The target is the S4 domain protein from Veillonellaceae.

Target sequence: MKDIVIKTEKIQLDQFLKWADIVESGGQAGFLIADKKVIVNGEICTVKRKQLVTGDVIIIKDNGKYRLVGAK

Starting antibody Fv, numbered sequentially along its heavy (H:) and light (L:) chains: VH: EVQLQQSGTVLARPGASVKMSCKASGYTFTSNAMHWVKQRPGQGLEWIGTIFLKMGAGSYNQKFKGKAKLTAVTSASTAYMEVSSLTNEDSAVYYCTRLEKIRGEYYRYWGQGTSVTVSS VL: DVLMTQTPLSLPVSLGDQASISCRSSQSLLDSDGDIGLEWYLQKPGQSPKLLIYKASNRASGVPDRFSGSGSGTDFTLKISRVEAEDLGVYYCFQDAEGGTFGGGTKLEIK

In silico complex, binder last:
Amino acid sequence: MKDIVIKTEKIQLDQFLKWADIVESGGQAGFLIADKKVIVNGEICTVKRKQLVTGDVIIIKDNGKYRLVGAK
Amino acid sequence: EVQLQQSGTVLARPGASVKMSCKASGYTFTSNAMHWVKQRPGQGLEWIGTIFLKMGAGSYNQKFKGKAKLTAVTSASTAYMEVSSLTNEDSAVYYCTRLEKIRGEYYRYWGQGTSVTVSS
Amino acid sequence: DVLMTQTPLSLPVSLGDQASISCRSSQSLLDSDGDIGLEWYLQKPGQSPKLLIYKASNRASGVPDRFSGSGSGTDFTLKISRVEAEDLGVYYCFQDAEGGTFGGGTKLEIK
């Protein structure tokens, strides 16, 4: 599991995918999300603008497992 | 120092298939996406599709579904594109390209291109 | 699919002129987080394309400030305030808001 530091208290799922370099763009993020490649806290998420907070666990199928952490 | 090194020139016959490669070297990319782009002689750029390298999933331009197949071998840092049922319309230079974001700065890297010539 | 219409196809200029290249998309390129999925590229003969502008208006590293991008929604413009010889070539817009689409290209050439 890889910790990803976010600078804000919240981040949208599509923004997270860009921030973590999983995708280049919102269009690529939308493709992966619609293709059901993204699991948030144990559930498949198809909501592109899903709000994520520190402590959330994101699984990208066949890619990796990520945990959002705050800046110290 | 990042390079995307693409496989060499291909001369092919109509109806054959060609598989070309794009290998990252001199740097370990952290990005997951790679675009493939076609350019016929004297013509514009055309997006073929995007592969998500770690996942092997691809998003394709409708025009190229069934024509192009994108794959990757992440352990070798190499992506592949296979173009099938070749015709003269497939004669082109094919590019791979990746984006790397370093400290908020955007660096778009392109391979040198693979030239494919289809002739009878 | 998102269509990209780029004009003009050919833009003859004298060195030192201002140049303006237009790109129009068939649907909005604005992403839900405020990013705009529009890029500009320059391709010189025999070379791979080079990124000039990303997110409609941000210059890529090393791109001179005589290049500027603007626009919103569906209408985008690349401007070159004073054309230099190194600026000649073919310019492409590219959308990545949904899959990907290049514009048809604009050849910037000497009158």

All structures and outcomes here are computed from models of the binding interface, not measured.

## Candidate 1

With H:L99K and L:S32Q, predicted affinity falls below that of the parent, the best design so far. H:Lys99 rests against Glu24 (unprefixed residues are the target's) as leucine did, forming no salt bridge. In CDR-L1, L:Gln32 reaches Gln15 but gives up serine's hydrogen bond to Asp14, which may contribute to the loss.

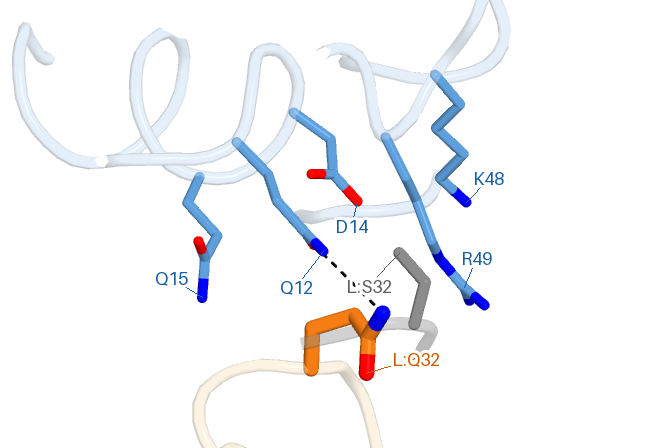
L:S32Q near Asp14, Gln15 and Arg49, with the old side chain gray, the new one orange and target residues blue. Only one of the repeated predictions is pictured each time, with dashes for its possible hydrogen bonds; a bond that most other predictions lack is treated as absent in the text.

## Candidate 2

H:F52R and L:S32N lower predicted affinity sharply, leaving no reliable binding geometry. In the parent, H:Phe52 of CDR-H2 lies against Gln28, Phe31 and Leu32. A charged arginine probably suits this largely hydrophobic helical patch poorly.

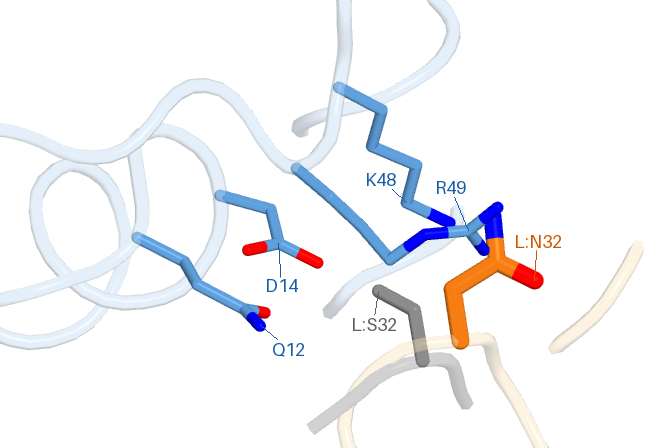
L:S32N, overlaid on the parent's pose, near Asp14 and Arg49.

## Candidate 3

Pairing H:A33G with H:F52P brings a steep fall in predicted affinity. The antibody cannot be placed with confidence. H:Ala33 only grazes Glu24 and Gln28 in the parent, so the likelier cause is proline, which removes the aromatic ring and constrains the backbone.

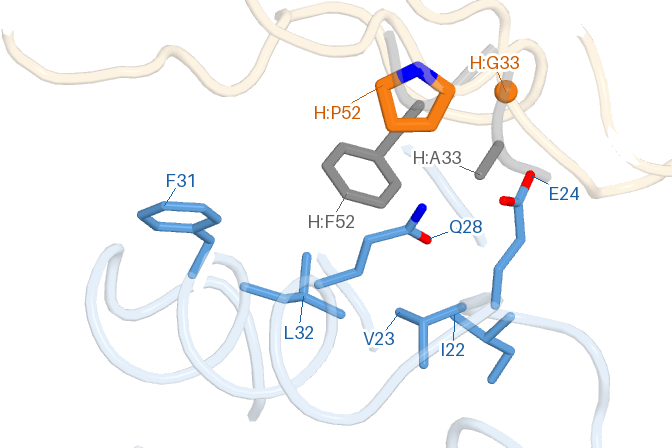
H:F52P and H:A33G with Glu24, Gln28, Phe31 and Leu32.

## Candidate 4

H:L99Y and L:S32I leave predicted affinity about level, so the parent stays. Tyrosine keeps the contact with Glu24. L:Ile32 trades the Asp14 hydrogen bond for packing against Asp14, Gln15 and Gly26, plus a backbone hydrogen bond to Gln15. Elsewhere, H:Asn32 loses its bond to the Ile22 backbone. Gains and losses appear to cancel.

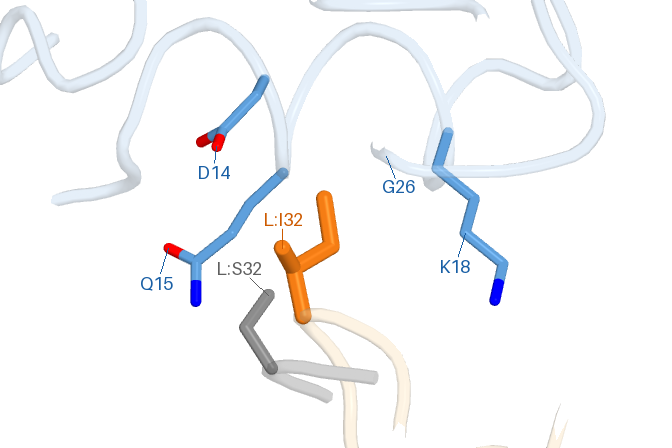
L:S32I near Asp14, Gln15 and Gly26, with the parent overlaid on the new pose.

## Candidate 5

After H:F52G and L:S32P, predicted affinity plunges, and no dependable complex emerges. Glycine leaves nothing to cover Phe31 and Leu32, while proline lacks serine's hydroxyl for bonding to Asp14. Either could be responsible.

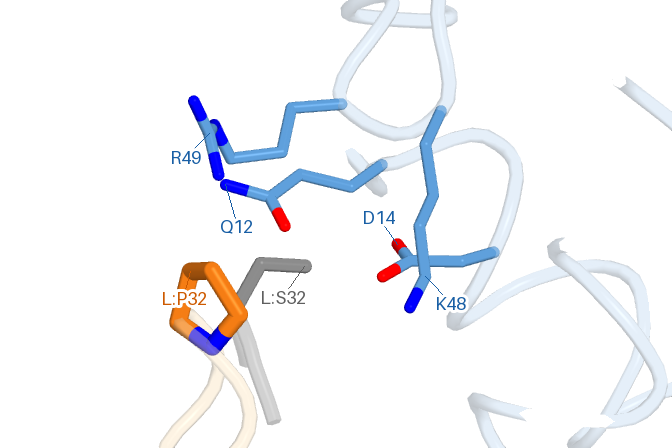
L:S32P, overlaid on the parent's pose, beside Asp14 and Arg49.

## Candidate 6

This candidate carries H:N32I and L:D31K, and predicted affinity falls heavily. Its pose is uncertain, but the parent offers clues. L:Asp31 forms a salt bridge with Lys18, which a lysine would probably repel. Isoleucine also lacks the amide that suits H:Asn32 to bonding with the Ile22 backbone.

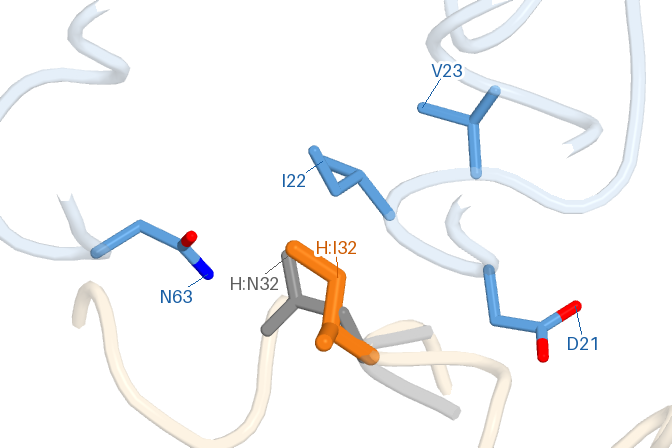
H:N32I, overlaid on the parent's pose, near Asp21, Ile22 and Asn63.

## Candidate 7

H:F52W with H:G58H lowers predicted affinity. Tryptophan meets the same residues as phenylalanine, and histidine, like glycine, only brushes Phe31. These contacts explain little, although the loss of the bond between H:Asn32 and Ile22 suggests that added bulk shifts the fit.

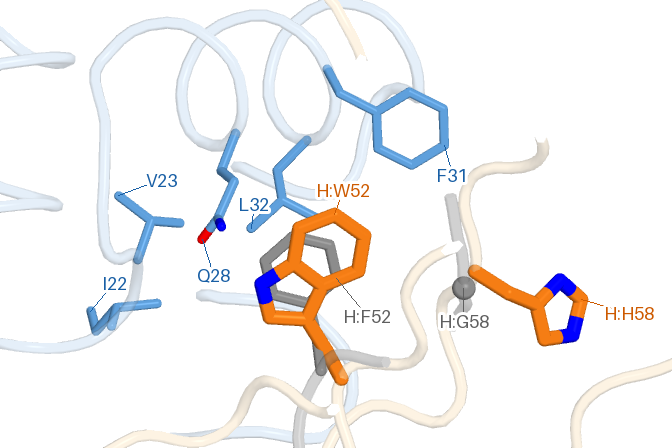
H:F52W and H:G58H beside Gln28, Phe31 and Leu32.

## Candidate 8

With H:A57K and L:G37M, predicted affinity rises. H:Ala57 hardly reached Lys37, whereas H:Lys57 lies against Phe31 and forms a salt bridge with Asp35. Lysine suits such a site because it has both a hydrocarbon stem and a charged tip.

L:Met37 reaches Ser25, where glycine made no lasting contact. Backbone hydrogen bonds also appear from L:Ser32 to Gln15 and from L:Ala97 to Gly27. Either mutation may supply the gain, and both pass into the new parent.

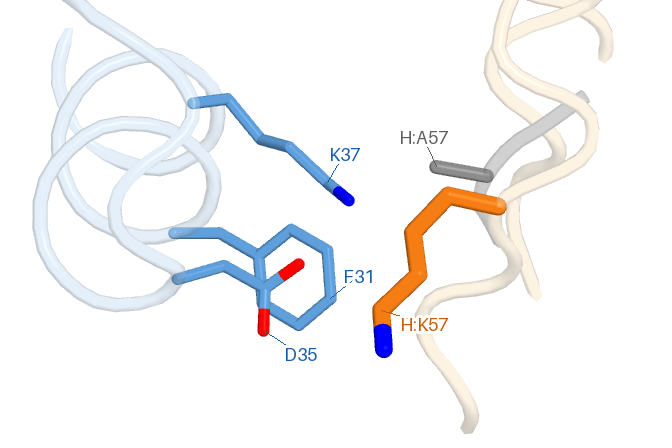
H:A57K with Phe31, Asp35 and Lys37.

## Candidate 9

H:F52D and L:D96E send predicted affinity far down, with no trustworthy pose. Aspartate would put a charge against the hydrophobic patch, probably at a high cost in lost hydration. Glutamate retains the negative charge that L:Asp96 holds near Glu24.

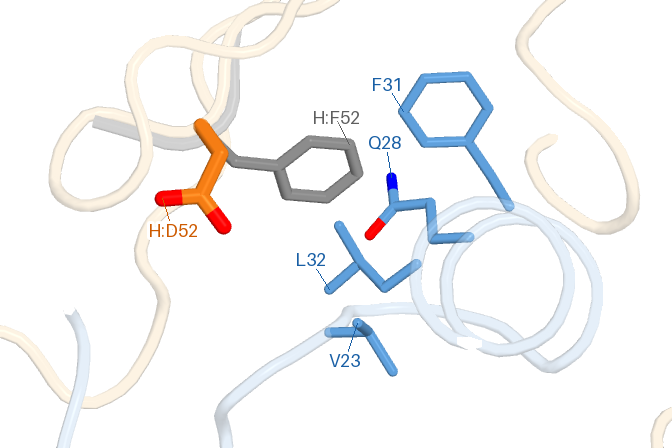
H:F52D, overlaid on the parent's pose, facing Val23, Gln28, Phe31 and Leu32.

## Candidate 10

Introducing H:A33T and H:S59P raises predicted affinity. In CDR-H1, alanine simply touched Glu24, while threonine offers that acidic residue a hydrogen bond. H:Pro59 keeps serine's contact with Phe31 and may stiffen CDR-H2. Nearby, H:Asn32 gains a hydrogen bond to Asn63 and H:Phe52 reaches Val23, though H:Lys54 loses its packing against Asn63. Both mutations are carried forward, their separate contributions unknown.

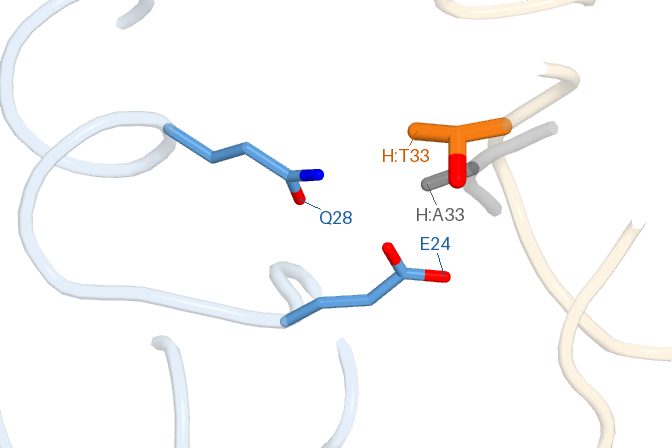
H:A33T beside Glu24 and Gln28.

## Candidate 11

H:F52Y and L:D31E cause a large fall in predicted affinity. Glutamate preserves the Lys18 salt bridge, but tyrosine loses contact with Val23 and Leu32. Hydrogen bonds from H:Asn32 to Ile22 and Asn63, and from H:His35 to Glu24, also disappear. Even an added hydroxyl or methylene seems able to displace the wider interface.

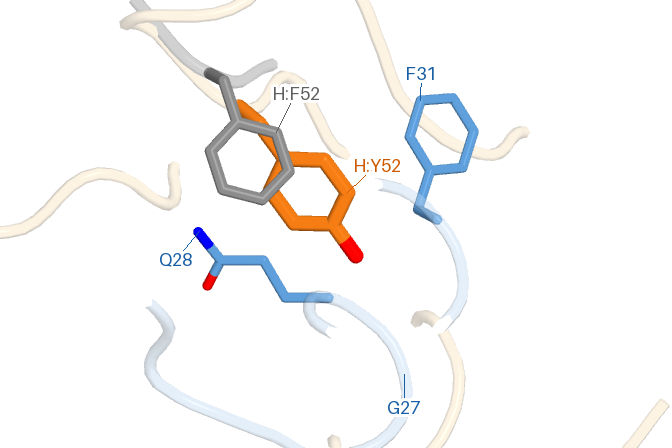
H:F52Y near Gly27, Gln28 and Phe31, with the parent overlaid on the new pose.

## Candidate 12

With L:D33T and L:D96S, predicted affinity is essentially unchanged, and neither is kept. Threonine replaces a salt bridge to Lys18 with a hydrogen bond and also touches Gln15. Serine retains the backbone bond to Ser25 while removing a negative charge near Glu24. That relief may offset the lost bridge.

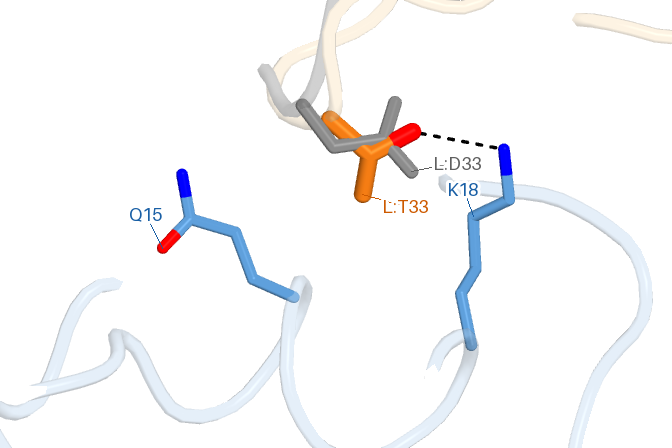
L:D33T with Gln15 and Lys18.

## Candidate 13

Combining H:F52L and H:K101S makes predicted affinity fall. Leucine holds Val23 and Leu32 but no longer covers Gln28 or Phe31. In CDR-H3, serine forfeits the salt bridge from H:Lys101 to Asp21. Both losses plausibly matter.

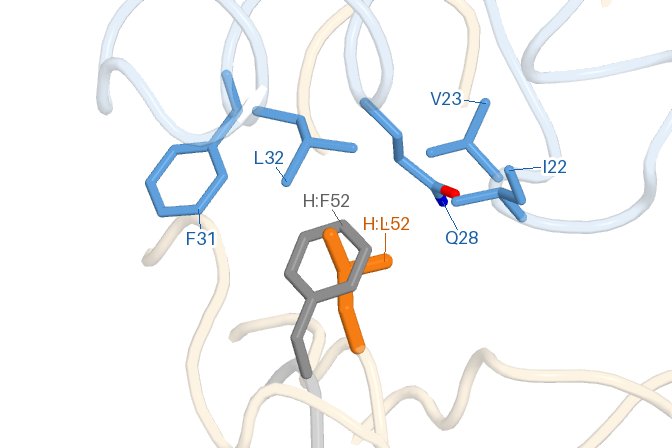
H:F52L among Val23, Gln28, Phe31 and Leu32.

## Candidate 14

H:P59H and L:D96N hardly move predicted affinity, and the parent stands. Histidine touches Phe31 as proline did. L:Asn96 turns a like-charge encounter with Glu24 into a hydrogen bond, but H:Asn32 loses its bond to Asn63 and H:Phe52 leaves Val23, perhaps cancelling the benefit.

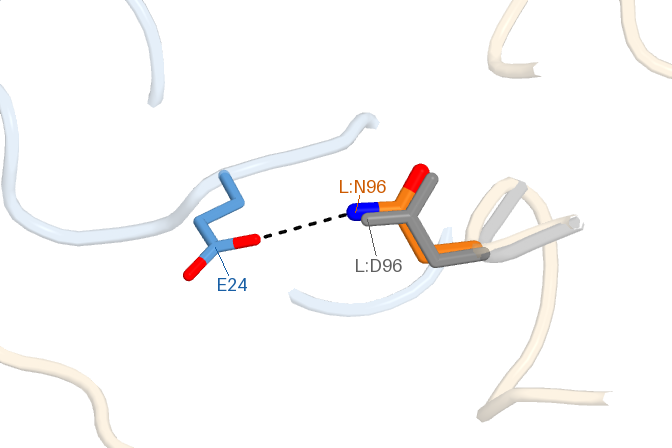
L:D96N next to Glu24.

## Candidate 15

When H:F52Y is paired with L:D31T, predicted affinity drops steeply, and the binding geometry is unresolved. Threonine cannot form the Lys18 salt bridge. Tyrosine has now accompanied two large losses, which casts suspicion on it without isolating its effect.

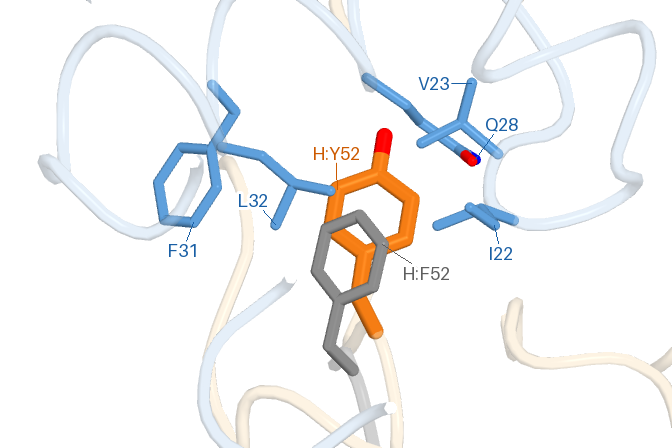
H:F52Y, overlaid on the parent's pose, near Val23, Gln28, Phe31 and Leu32.

## Candidate 16

H:G58N and L:M37L greatly reduce predicted affinity. Branched leucine only skims Ser25, where methionine packed, and the bonds from L:Ser32 to Gln15 and H:Asn32 to Asn63 vanish. H:Asn58 makes as little contact as glycine, so any harm it does may come through loop shape.

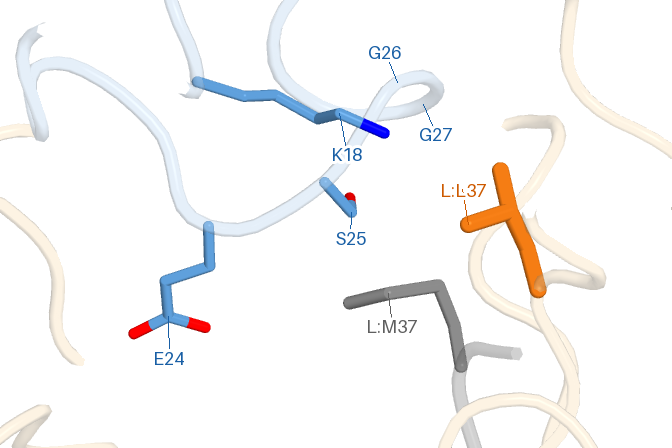
L:M37L near Ser25, Gly26 and Gly27.

## Candidate 17

With H:G58R and L:D31S, predicted affinity falls far below the parent's. No convincing pose is available to inspect. Serine removes a charge partner for Lys18, and arginine may not fit where the loop had glycine.

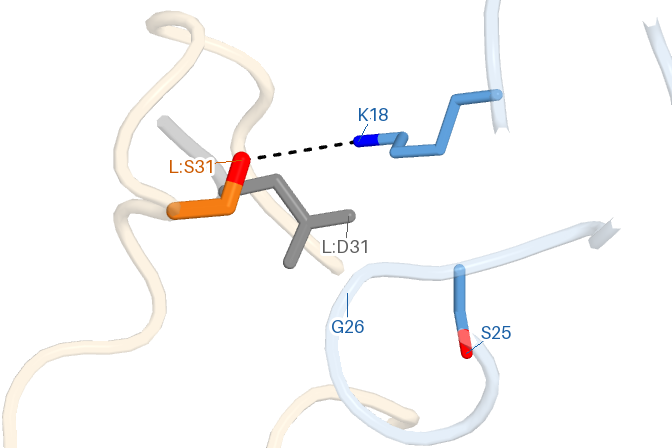
L:D31S with Lys18, Ser25 and Gly26.

## Candidate 18

H:K54A and L:M37S bring predicted affinity down. Alanine settles against Asp62, which lysine scarcely met. Serine seems too short to replace methionine against Ser25, and L:Ser32 again loses its backbone bond to Gln15. This suggests that L:Met37 helps position CDR-L1.

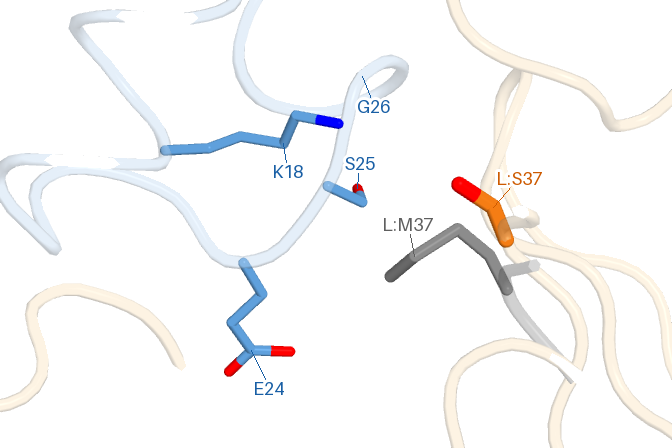
L:M37S near Ser25 and Gly26.

## What the predictions favor

Candidate 10 is the best design overall. It carries H:A33T, H:A57K, H:S59P and L:G37M, with a confidently modelled interface and predicted affinity far above that of the start.

Final sequence: VH: EVQLQQSGTVLARPGASVKMSCKASGYTFTSNTMHWVKQRPGQGLEWIGTIFLKMGKGPYNQKFKGKAKLTAVTSASTAYMEVSSLTNEDSAVYYCTRLEKIRGEYYRYWGQGTSVTVSS VL: DVLMTQTPLSLPVSLGDQASISCRSSQSLLDSDGDIMLEWYLQKPGQSPKLLIYKASNRASGVPDRFSGSGSGTDFTLKISRVEAEDLGVYYCFQDAEGGTFGGGTKLEIK

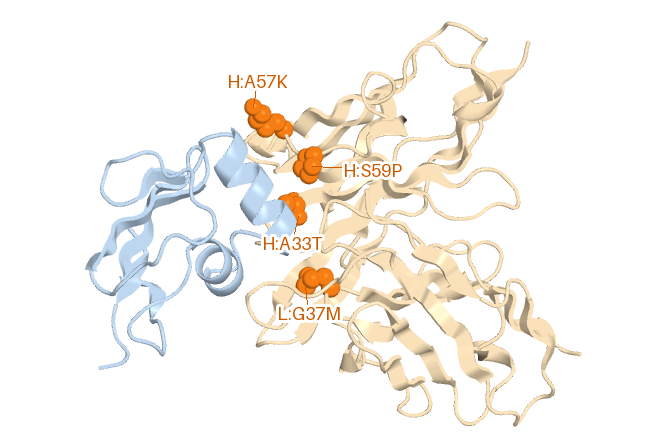
The final complex, with the target pale blue, the antibody pale orange and mutated side chains as orange spheres.

The predictions favor phenylalanine at H:52, covering Val23, Gln28, Phe31 and Leu32. Every candidate replacing it fares worse, though each carries a second mutation. Beside it, H:Met55 and H:Pro59 extend the packing, and H:Lys57 spans Phe31 and Asp35.

Around that patch, they favor matched polar partners: hydrogen bonds from H:Thr33 and H:His35 to Glu24, an amide at H:32 for the target's backbone, and a positive H:Lys101 opposite Asp21. On the light chain, L:Asp31, L:Asp33 and L:Asp35 surround Lys18, L:Ser32 bonds to Asp14, and the long, unbranched L:Met37 reaches Ser25.

Positions H:59, L:33 and L:96 accept some substitutions with little predicted change. The changes to avoid, as far as paired mutations can show, are replacing H:Phe52, altering the charge or length of L:Asp31, shortening L:Met37 and adding a side chain at H:Gly58.